Single substitutions in a nanobody modeled against a STAS domain-containing protein

A lone arginine stands on a loop of the target site, in a surface otherwise rich in acidic and hydrophobic side chains. The target is a STAS domain-containing protein from Bacillota, and the binder is a nanobody (VHH). All structures here are modeled, and every effect on binding is a computed estimate that has not been tested by experiment.

Target sequence: MSEIKFKVIKDGNEKKYIPLIRKMLNRSLMEIKECLSNNGYIDICSLDNIDGLQHMNELIDELQKKGAEIVLYENDRVVETEFLKNILESHFDTERYLQETDDKVIEQD

Starting nanobody sequence: QVQLQESGGGLVQPGGSLRLSCAASGFSIKEEYVYWVRQAPEKGLEWVSTILYDGDYKYYKDSVKGRFTVSRDNAKNTLYLQMNSLKPEDAAQYYCAAPFELGGRPRTYRGQGTQVTVSS

Predicted starting complex, target first:
């Protein structure tokens, strides 16, 4: 099963990241602090969970705006953050294309 | 040593087709993912397509979807990009790329590229 997950590189600015992570992941303060201190995975999401991946990408973008350096993984392989953005671009276009075709068949309200 | 060598570029008319190849050595594409990027003159690098090793999942930039098909032949350790219905905006130097890790950070192997030109 393919998982997408990421870490924040320890940089001494973790207090800037904690409120954002807590807000977006709805996790306890203790869990977030331990994760940042121990270089743990901030978020983990199945490749098949497109809404979860979109949420993860938003969190990564917001962390990067605050100056965080992100390391992204596909399973245990380090990948560039563009990897996630490319998957989201492709996946939504595919889903939107198929859904639009179905909607045309049913559009006659 | 890891090497990626692209080939199959050339000059075609609008609406024509080309098949690009990327021969990999020093690693097995079955165990990695590989992708295509392109660069037109005076433009930055643009992602085109990715193929994942673990399920033949294929991803495409919106502007090439339905026209390009990425595939691989694991026995030949080669990645392919079939490009149909080519447009002038597809003209670019095309590169295949593969990730690797150095010091906990992502790095990229990239070949020398192959030129695709679309004109009458």
């Amino acid at each position: 099963m393919s998982e997408i997950k990421f870490k924040v590189i320890k940089d001494g600015n973790e207090k800037k990241y904690i409120p954002l992570i807590r807000k977006m992941l709805n996790r306890s303060l203790m869990e977030i602090k331990e994760c940042l201190s121990n270089n743990g995975y901030i978020d983990i999401c199945s490749l098949d969970n497109i809404d979860g991946l979109q949420h993860m990408n938003e969190l990564i973008d917001e962390l990067q705006k605050k100056g965080a350096e992100i390391v992204l993984y596909e399973n245990d392989r380090v990948v560039e953050t563009e990897f996630l953005k490319n998957i989201l671009e492709s996946h939504f276009d595919t889903e939107r294309y198929l859904q639009e075709t179905d909607d045309k068949v049913i559009e006659q309200d | 040593q890891v090497q990626l060598q692209e080939s199959g570029g050339g000059l075609v008319q609008p609406g024509g087709s080309l098949r690009l190849s990327c021969a990999a050595s020093g690693f097995s594409i079955k165990e990695e993912y590989v992708y295509w990027v392109r660069q037109a003159p005076e433009k930055g690098l643009e992602w085109v397509s990715t193929i994942l090793y673990d399920g033949d999942y294929k991803y495409y930039k919106d502007s090439v979807k339905g026209r390009f098909t990425v595939s691989r032949d694991n026995a030949k350790n080669t990645l392919y990009l079939q490009m149909n219905s080519l447009k002038p905006e597809d003209a670019a130097q095309y590169y295949c790329a593969a990730p690797f890790e150095l010091g906990g950070r992502p790095r990229t192997y990239r070949g020398q590229g192959t030129q695709v030109t679309v004109s009458s």

Numbering runs sequentially along each chain and follows no antibody scheme. In the starting model, the target stretch from that arginine, R77, through V78 and V79 to E80 is met chiefly by CDR1 and CDR3. The following target helix, bearing F83, N86, I87 and S90, lies against CDR2 and nearby framework. Each mutant carries one substitution and is compared with the template, the best design up to that point.

(1) E101N, in CDR3, scores below the starting design. The glutamate rests against target V78, whereas the shorter asparagine hardly reaches it, and binder P106 also loses its contact with target V79. The length of the glutamate may help seat CDR3 on these valines, although the loss of its charge could matter as well. E101 is retained.

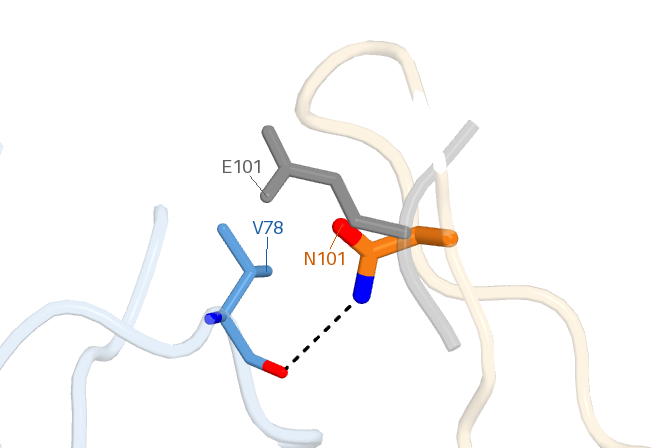
Binder substitution E101N beside target V78, with the old side chain in gray, the new one in orange and the target in blue. Here and below, any dashes link polar atoms that lie close in one sampled model; the discussion ignores those that don't recur across predictions.

(2) For P106K, also in CDR3, predicted affinity is far lower. In the template, the proline lies across target V78, V79 and E80. The mutant cannot be placed reliably on the target, so the contacts of the lysine are unknown. Proline offers a compact nonpolar ring and restricts the backbone, and a flexible, charged side chain probably replaces neither function. The template is unchanged.

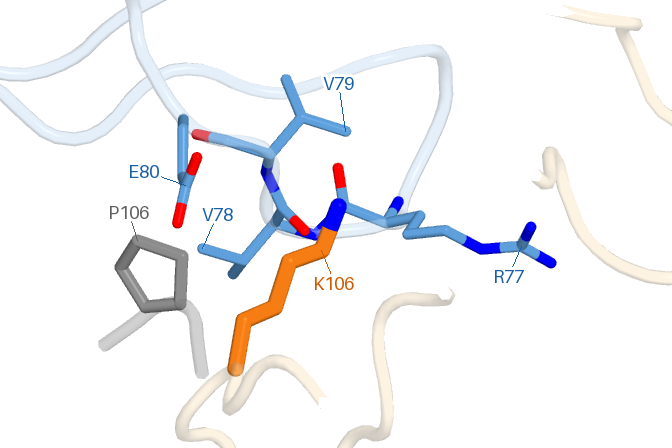
P106K superimposed on the template pose, with target R77, V78, V79 and E80.

(3) E101K reverses a charge in CDR3 and is computed to be strongly unfavorable. Where the glutamate contacts target V78, the lysine mutant yields no dependable binding geometry. Repulsion from nearby target R77 is one possible cause. Together with E101N, the result suggests a preference for an acidic residue here, since removing the charge is costly and reversing it is costlier. Glutamate stays.

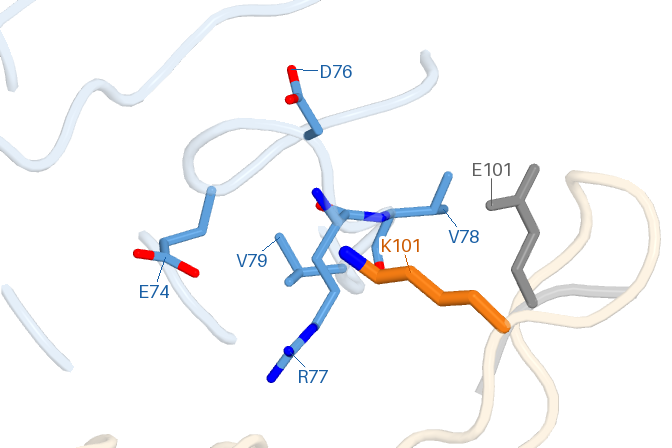
E101K overlaid on the template pose, near target E74, D76, R77, V78 and V79.

(4) Y59N, in CDR2, is expected to reduce affinity greatly. The tyrosine covers I87 and S90 on the target helix, and with asparagine in its place the model finds no convincing arrangement of the complex. A small polar amide is presumably a poor substitute for a broad ring against the hydrophobic isoleucine. The substitution is discarded.

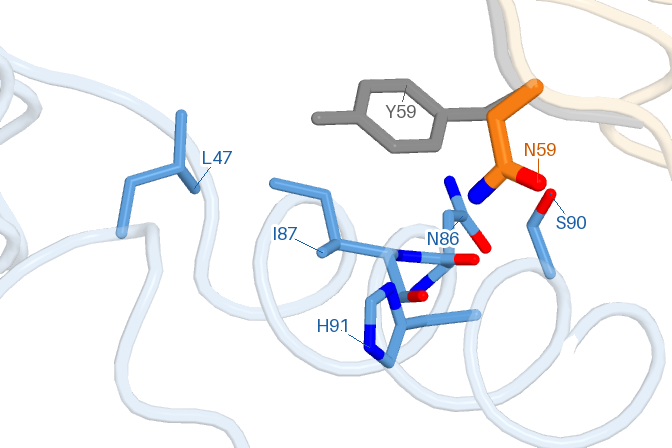
Y59N placed on the template pose, with target L47, N86, I87, S90 and H91.

(5) The CDR3 mutant R105Y scores about level with the template. A salt bridge from the arginine to target E69 gives way to packing of the tyrosine against target I9, and the nanobody shifts. Binder P106 leaves target V78, V79 and E80, while binder P99 takes up the two valines and binder Y35 meets the glutamate. The gains appear to offset the losses, which suggests that the salt bridge is replaceable. The template keeps R105.

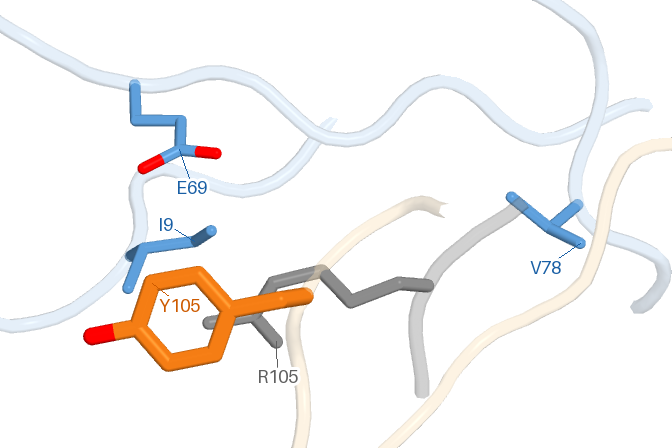
R105Y with target I9, E69 and V78.

(6) With Y33I in CDR1, the mutant scores far below the template. The tyrosine spans target R77, V79 and F83, linking the loop and helix portions of the site. No trustworthy pose emerges with isoleucine. Hydrophobic character alone thus seems insufficient, perhaps because a branched aliphatic side chain lacks the reach, flat face and hydroxyl of tyrosine. Y33 is retained.

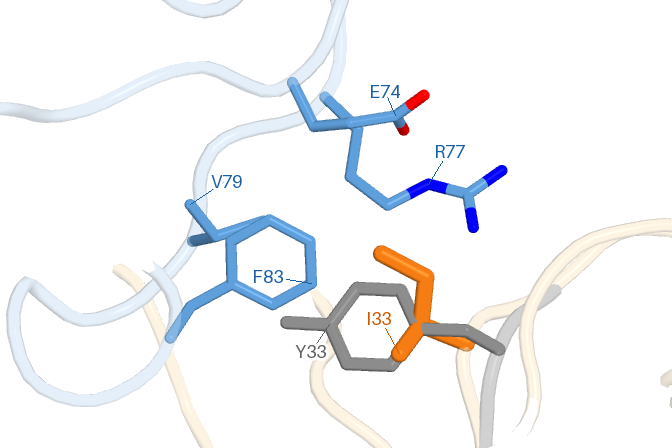
Y33I superimposed on the template pose, among target E74, R77, V79 and F83.

(7) Predicted affinity is lower for Y59L in CDR2. Leucine still contacts target I87 and S90, as the tyrosine does, but the nanobody moves. Binder Y60 loses its backbone hydrogen bond to target S90, binder E32 its salt bridge to target R77, and binder P106 its contact with target V78. New contacts from binder Y35, P99 and E101 to target E80, V79 and Y73, respectively, do not compensate. The penalty is milder than with asparagine, suggesting that nonpolar bulk does part of the job and the aromatic ring fits better still. Tyrosine stays.

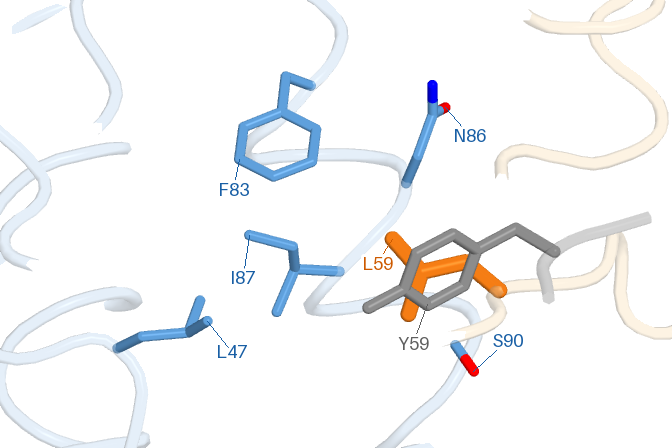
Y59L facing target L47, F83, N86, I87 and S90.

(8) Y53Q, in CDR2, leaves predicted affinity essentially unchanged. Glutamine preserves the hydrogen bond that the tyrosine makes to target E74, but gives up the packing against target E74 and R77. The ring therefore appears to bring little net benefit at this position. With no clear gain, the substitution is not carried forward.

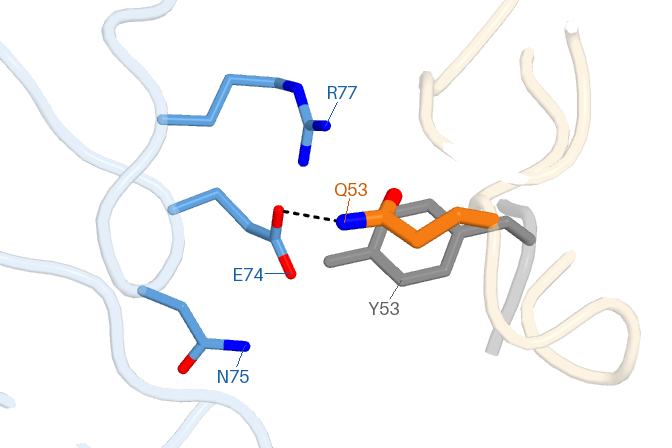
Y53Q beside target E74, N75 and R77.

(9) E32N, in CDR1, is expected to enhance affinity. The glutamate forms a salt bridge with target R77, whereas the asparagine only grazes that residue, so the contacts do not explain the gain. Exposed salt bridges often contribute little once the cost of displacing water is paid, and removing a negative charge may suit this largely acidic site. The E32N mutant becomes the template.

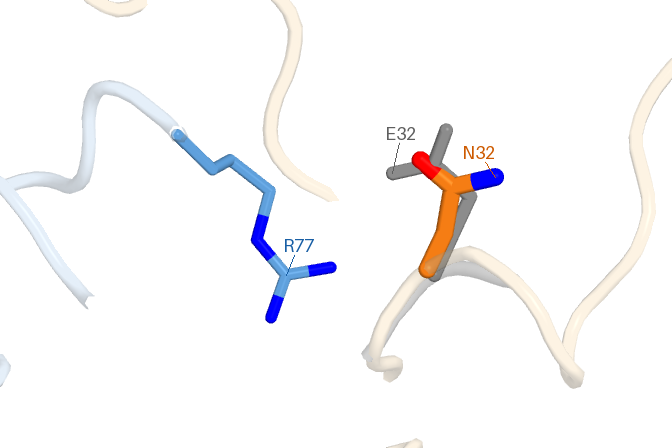
E32N next to target R77.

(10) N32D, at the same CDR1 position, scores below the new template. Both side chains make only marginal contact with target R77. Because aspartate and asparagine are nearly the same size, the comparison points to charge or hydrogen-bonding character, and the neutral amide now outranks both acidic residues. N32 is kept.

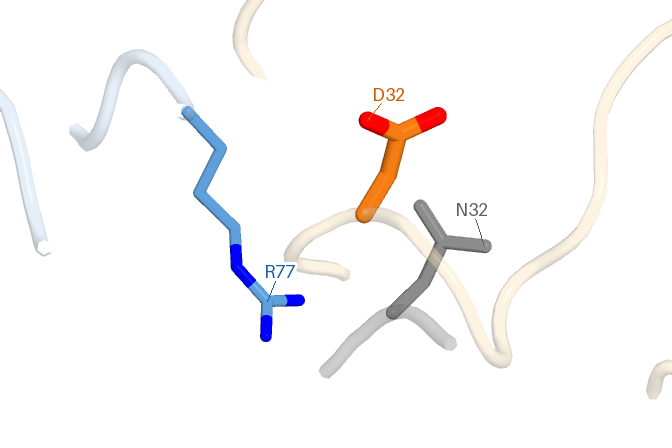
N32D next to target R77.

(11) The CDR2 substitution Y53S is computed to be favorable. In the current template the tyrosine leans on target R77, which the serine scarcely reaches. Elsewhere, binder Y33 gains a hydrogen bond to the backbone of target E80, and binder framework residues W47 and K65 gain packing against target E89 and S90, respectively. Binder Y57 loses contact with target L47. Given the neutral result with glutamine on the earlier template, a distinctly small residue may be what lets the surrounding interface settle. Y53S joins E32N in the template.

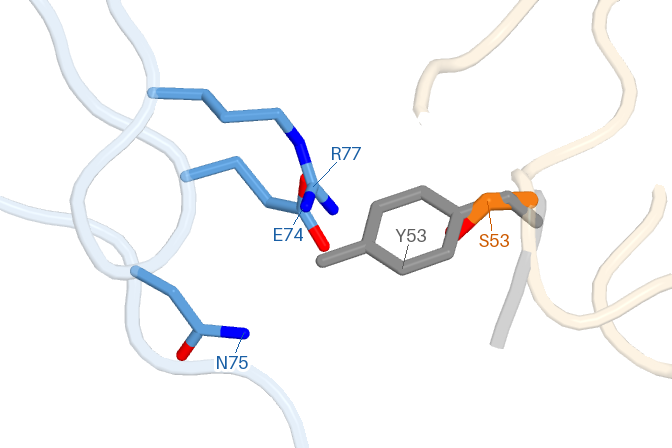
Y53S with target E74, N75 and R77.

(12) Y33N, in CDR1, lowers predicted affinity sharply. The tyrosine now lies against target V79 and F83 and hydrogen-bonds to both the backbone and the side chain of target E80. The asparagine mutant has no well-defined placement on the target. As isoleucine fares similarly, the position seems to call for a large ring, which neither a small polar nor an aliphatic residue supplies. The template keeps Y33.

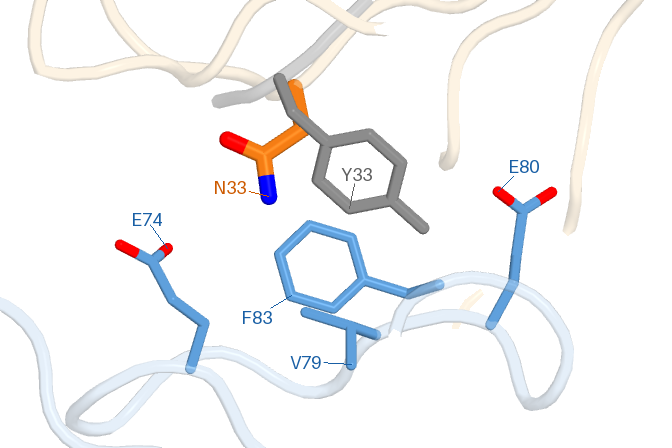
Y33N overlaid on the template pose, with target E74, V79, E80 and F83.

(13) For Y57N in CDR2, predicted affinity is higher. The tyrosine, having left target L47, rests on target M1 in the template, while the asparagine makes only a glancing contact with L47. No new interaction accounts for the improvement. A bulky ring against a chain terminus may simply offer little, and a small polar residue is readily solvated there. Y57N is carried forward with E32N and Y53S.

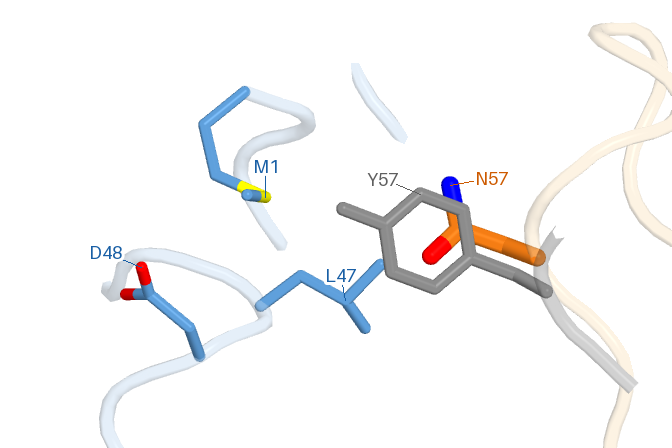
Y57N near target M1, L47 and D48.

(14) Y35T, in CDR1, is computed to be highly unfavorable. The tyrosine both packs against and hydrogen-bonds to target E80, whereas the short threonine keeps no consistent contact with the target. Binder Y33 also loses its hydrogen bonds to E80, and binder P99 its packing there. Added contacts from binder Y33 to target R77 and from the backbone of binder D62 to target E89 do not make up the difference. Binder Y35 probably supports a whole network around the target glutamate, and it is retained.

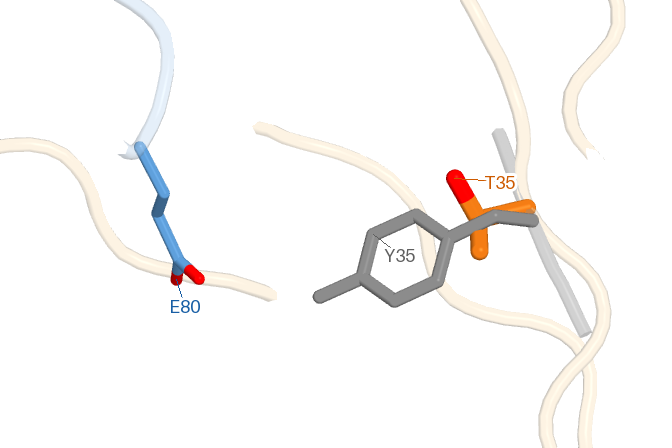
Y35T opposite target E80.

(15) The CDR1 mutant N32P scores below the template. The asparagine packs against target R77 in the current model, and proline only brushes it. Proline also removes a backbone hydrogen-bond donor and constrains the loop directly beside binder Y33, either of which could add to the cost. The substitution is not adopted.

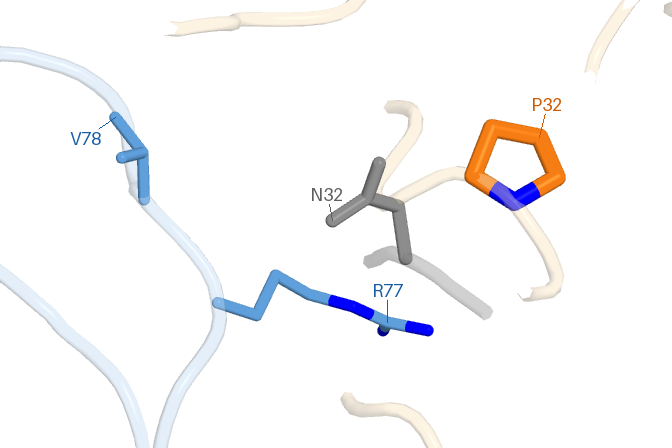
N32P with target R77 and V78.

(16) N32A, in CDR1, is expected to reduce affinity. Alanine retains little of the asparagine's contact with target R77, and binder Y33 and Y35 lose their hydrogen bonds to target E80. Binder P99 gains contact with target V78 and V79, and binder E101 a hydrogen bond to target Y73, without restoring the balance. Asparagine thus outranks glutamate, aspartate, proline and alanine, possibly because a neutral polar side chain can rest on the arginine while keeping the neighboring tyrosines in place. N32 stays.

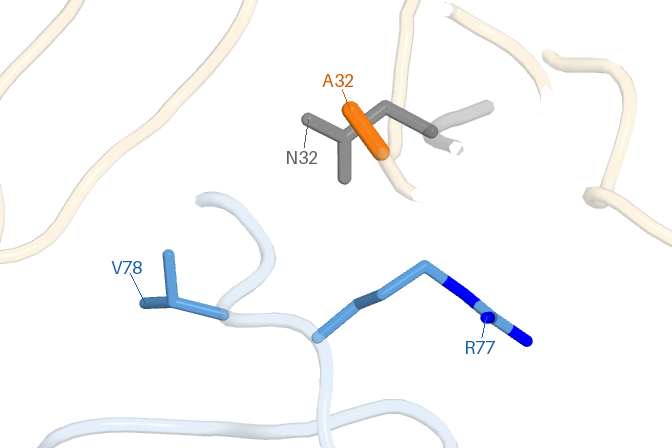
N32A with target R77 and V78.

The best design overall combines E32N, Y53S and Y57N. It scores far above the starting nanobody, and its interface is predicted with confidence.

Final nanobody sequence: QVQLQESGGGLVQPGGSLRLSCAASGFSIKENYVYWVRQAPEKGLEWVSTILSDGDNKYYKDSVKGRFTVSRDNAKNTLYLQMNSLKPEDAAQYYCAAPFELGGRPRTYRGQGTQVTVSS

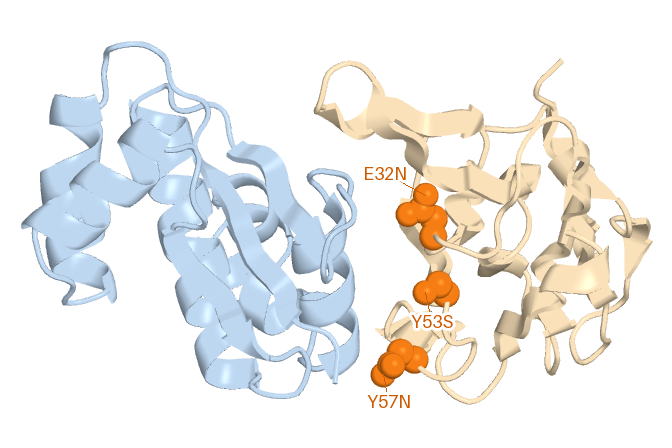
The whole final complex, with the target in pale blue, the binder in pale orange and the side chains changed by E32N, Y53S and Y57N as orange spheres.

The predictions favor a binder that surrounds target E80 with hydrogen-bond donors and covers the adjacent hydrophobic residues with rings. Binder Y33, Y35 and T108 all hydrogen-bond to that glutamate, and Y33 also covers target V79 and F83. Tyrosine is preferred over every alternative tried at binder positions 33, 35 and 59, the last lying on target I87 and S90. In CDR3, the models favor proline at 106 against target V78 to E80, and glutamate at 101 beside target V78, while position 105 accepts arginine or tyrosine. Binder W47, L52, Y60, K61 and K65 line the target helix, although their contributions, like that of T108, are not probed by substitution.

Around this core, the predictions favor small, neutral, polar binder residues: asparagine at 32 and 57, and serine at 53. They argue against replacing the core tyrosines with smaller side chains, placing lysine at 101 or 106, or putting proline or alanine at 32. An acidic residue at 32 is also disfavored, even when it can form a salt bridge with target R77.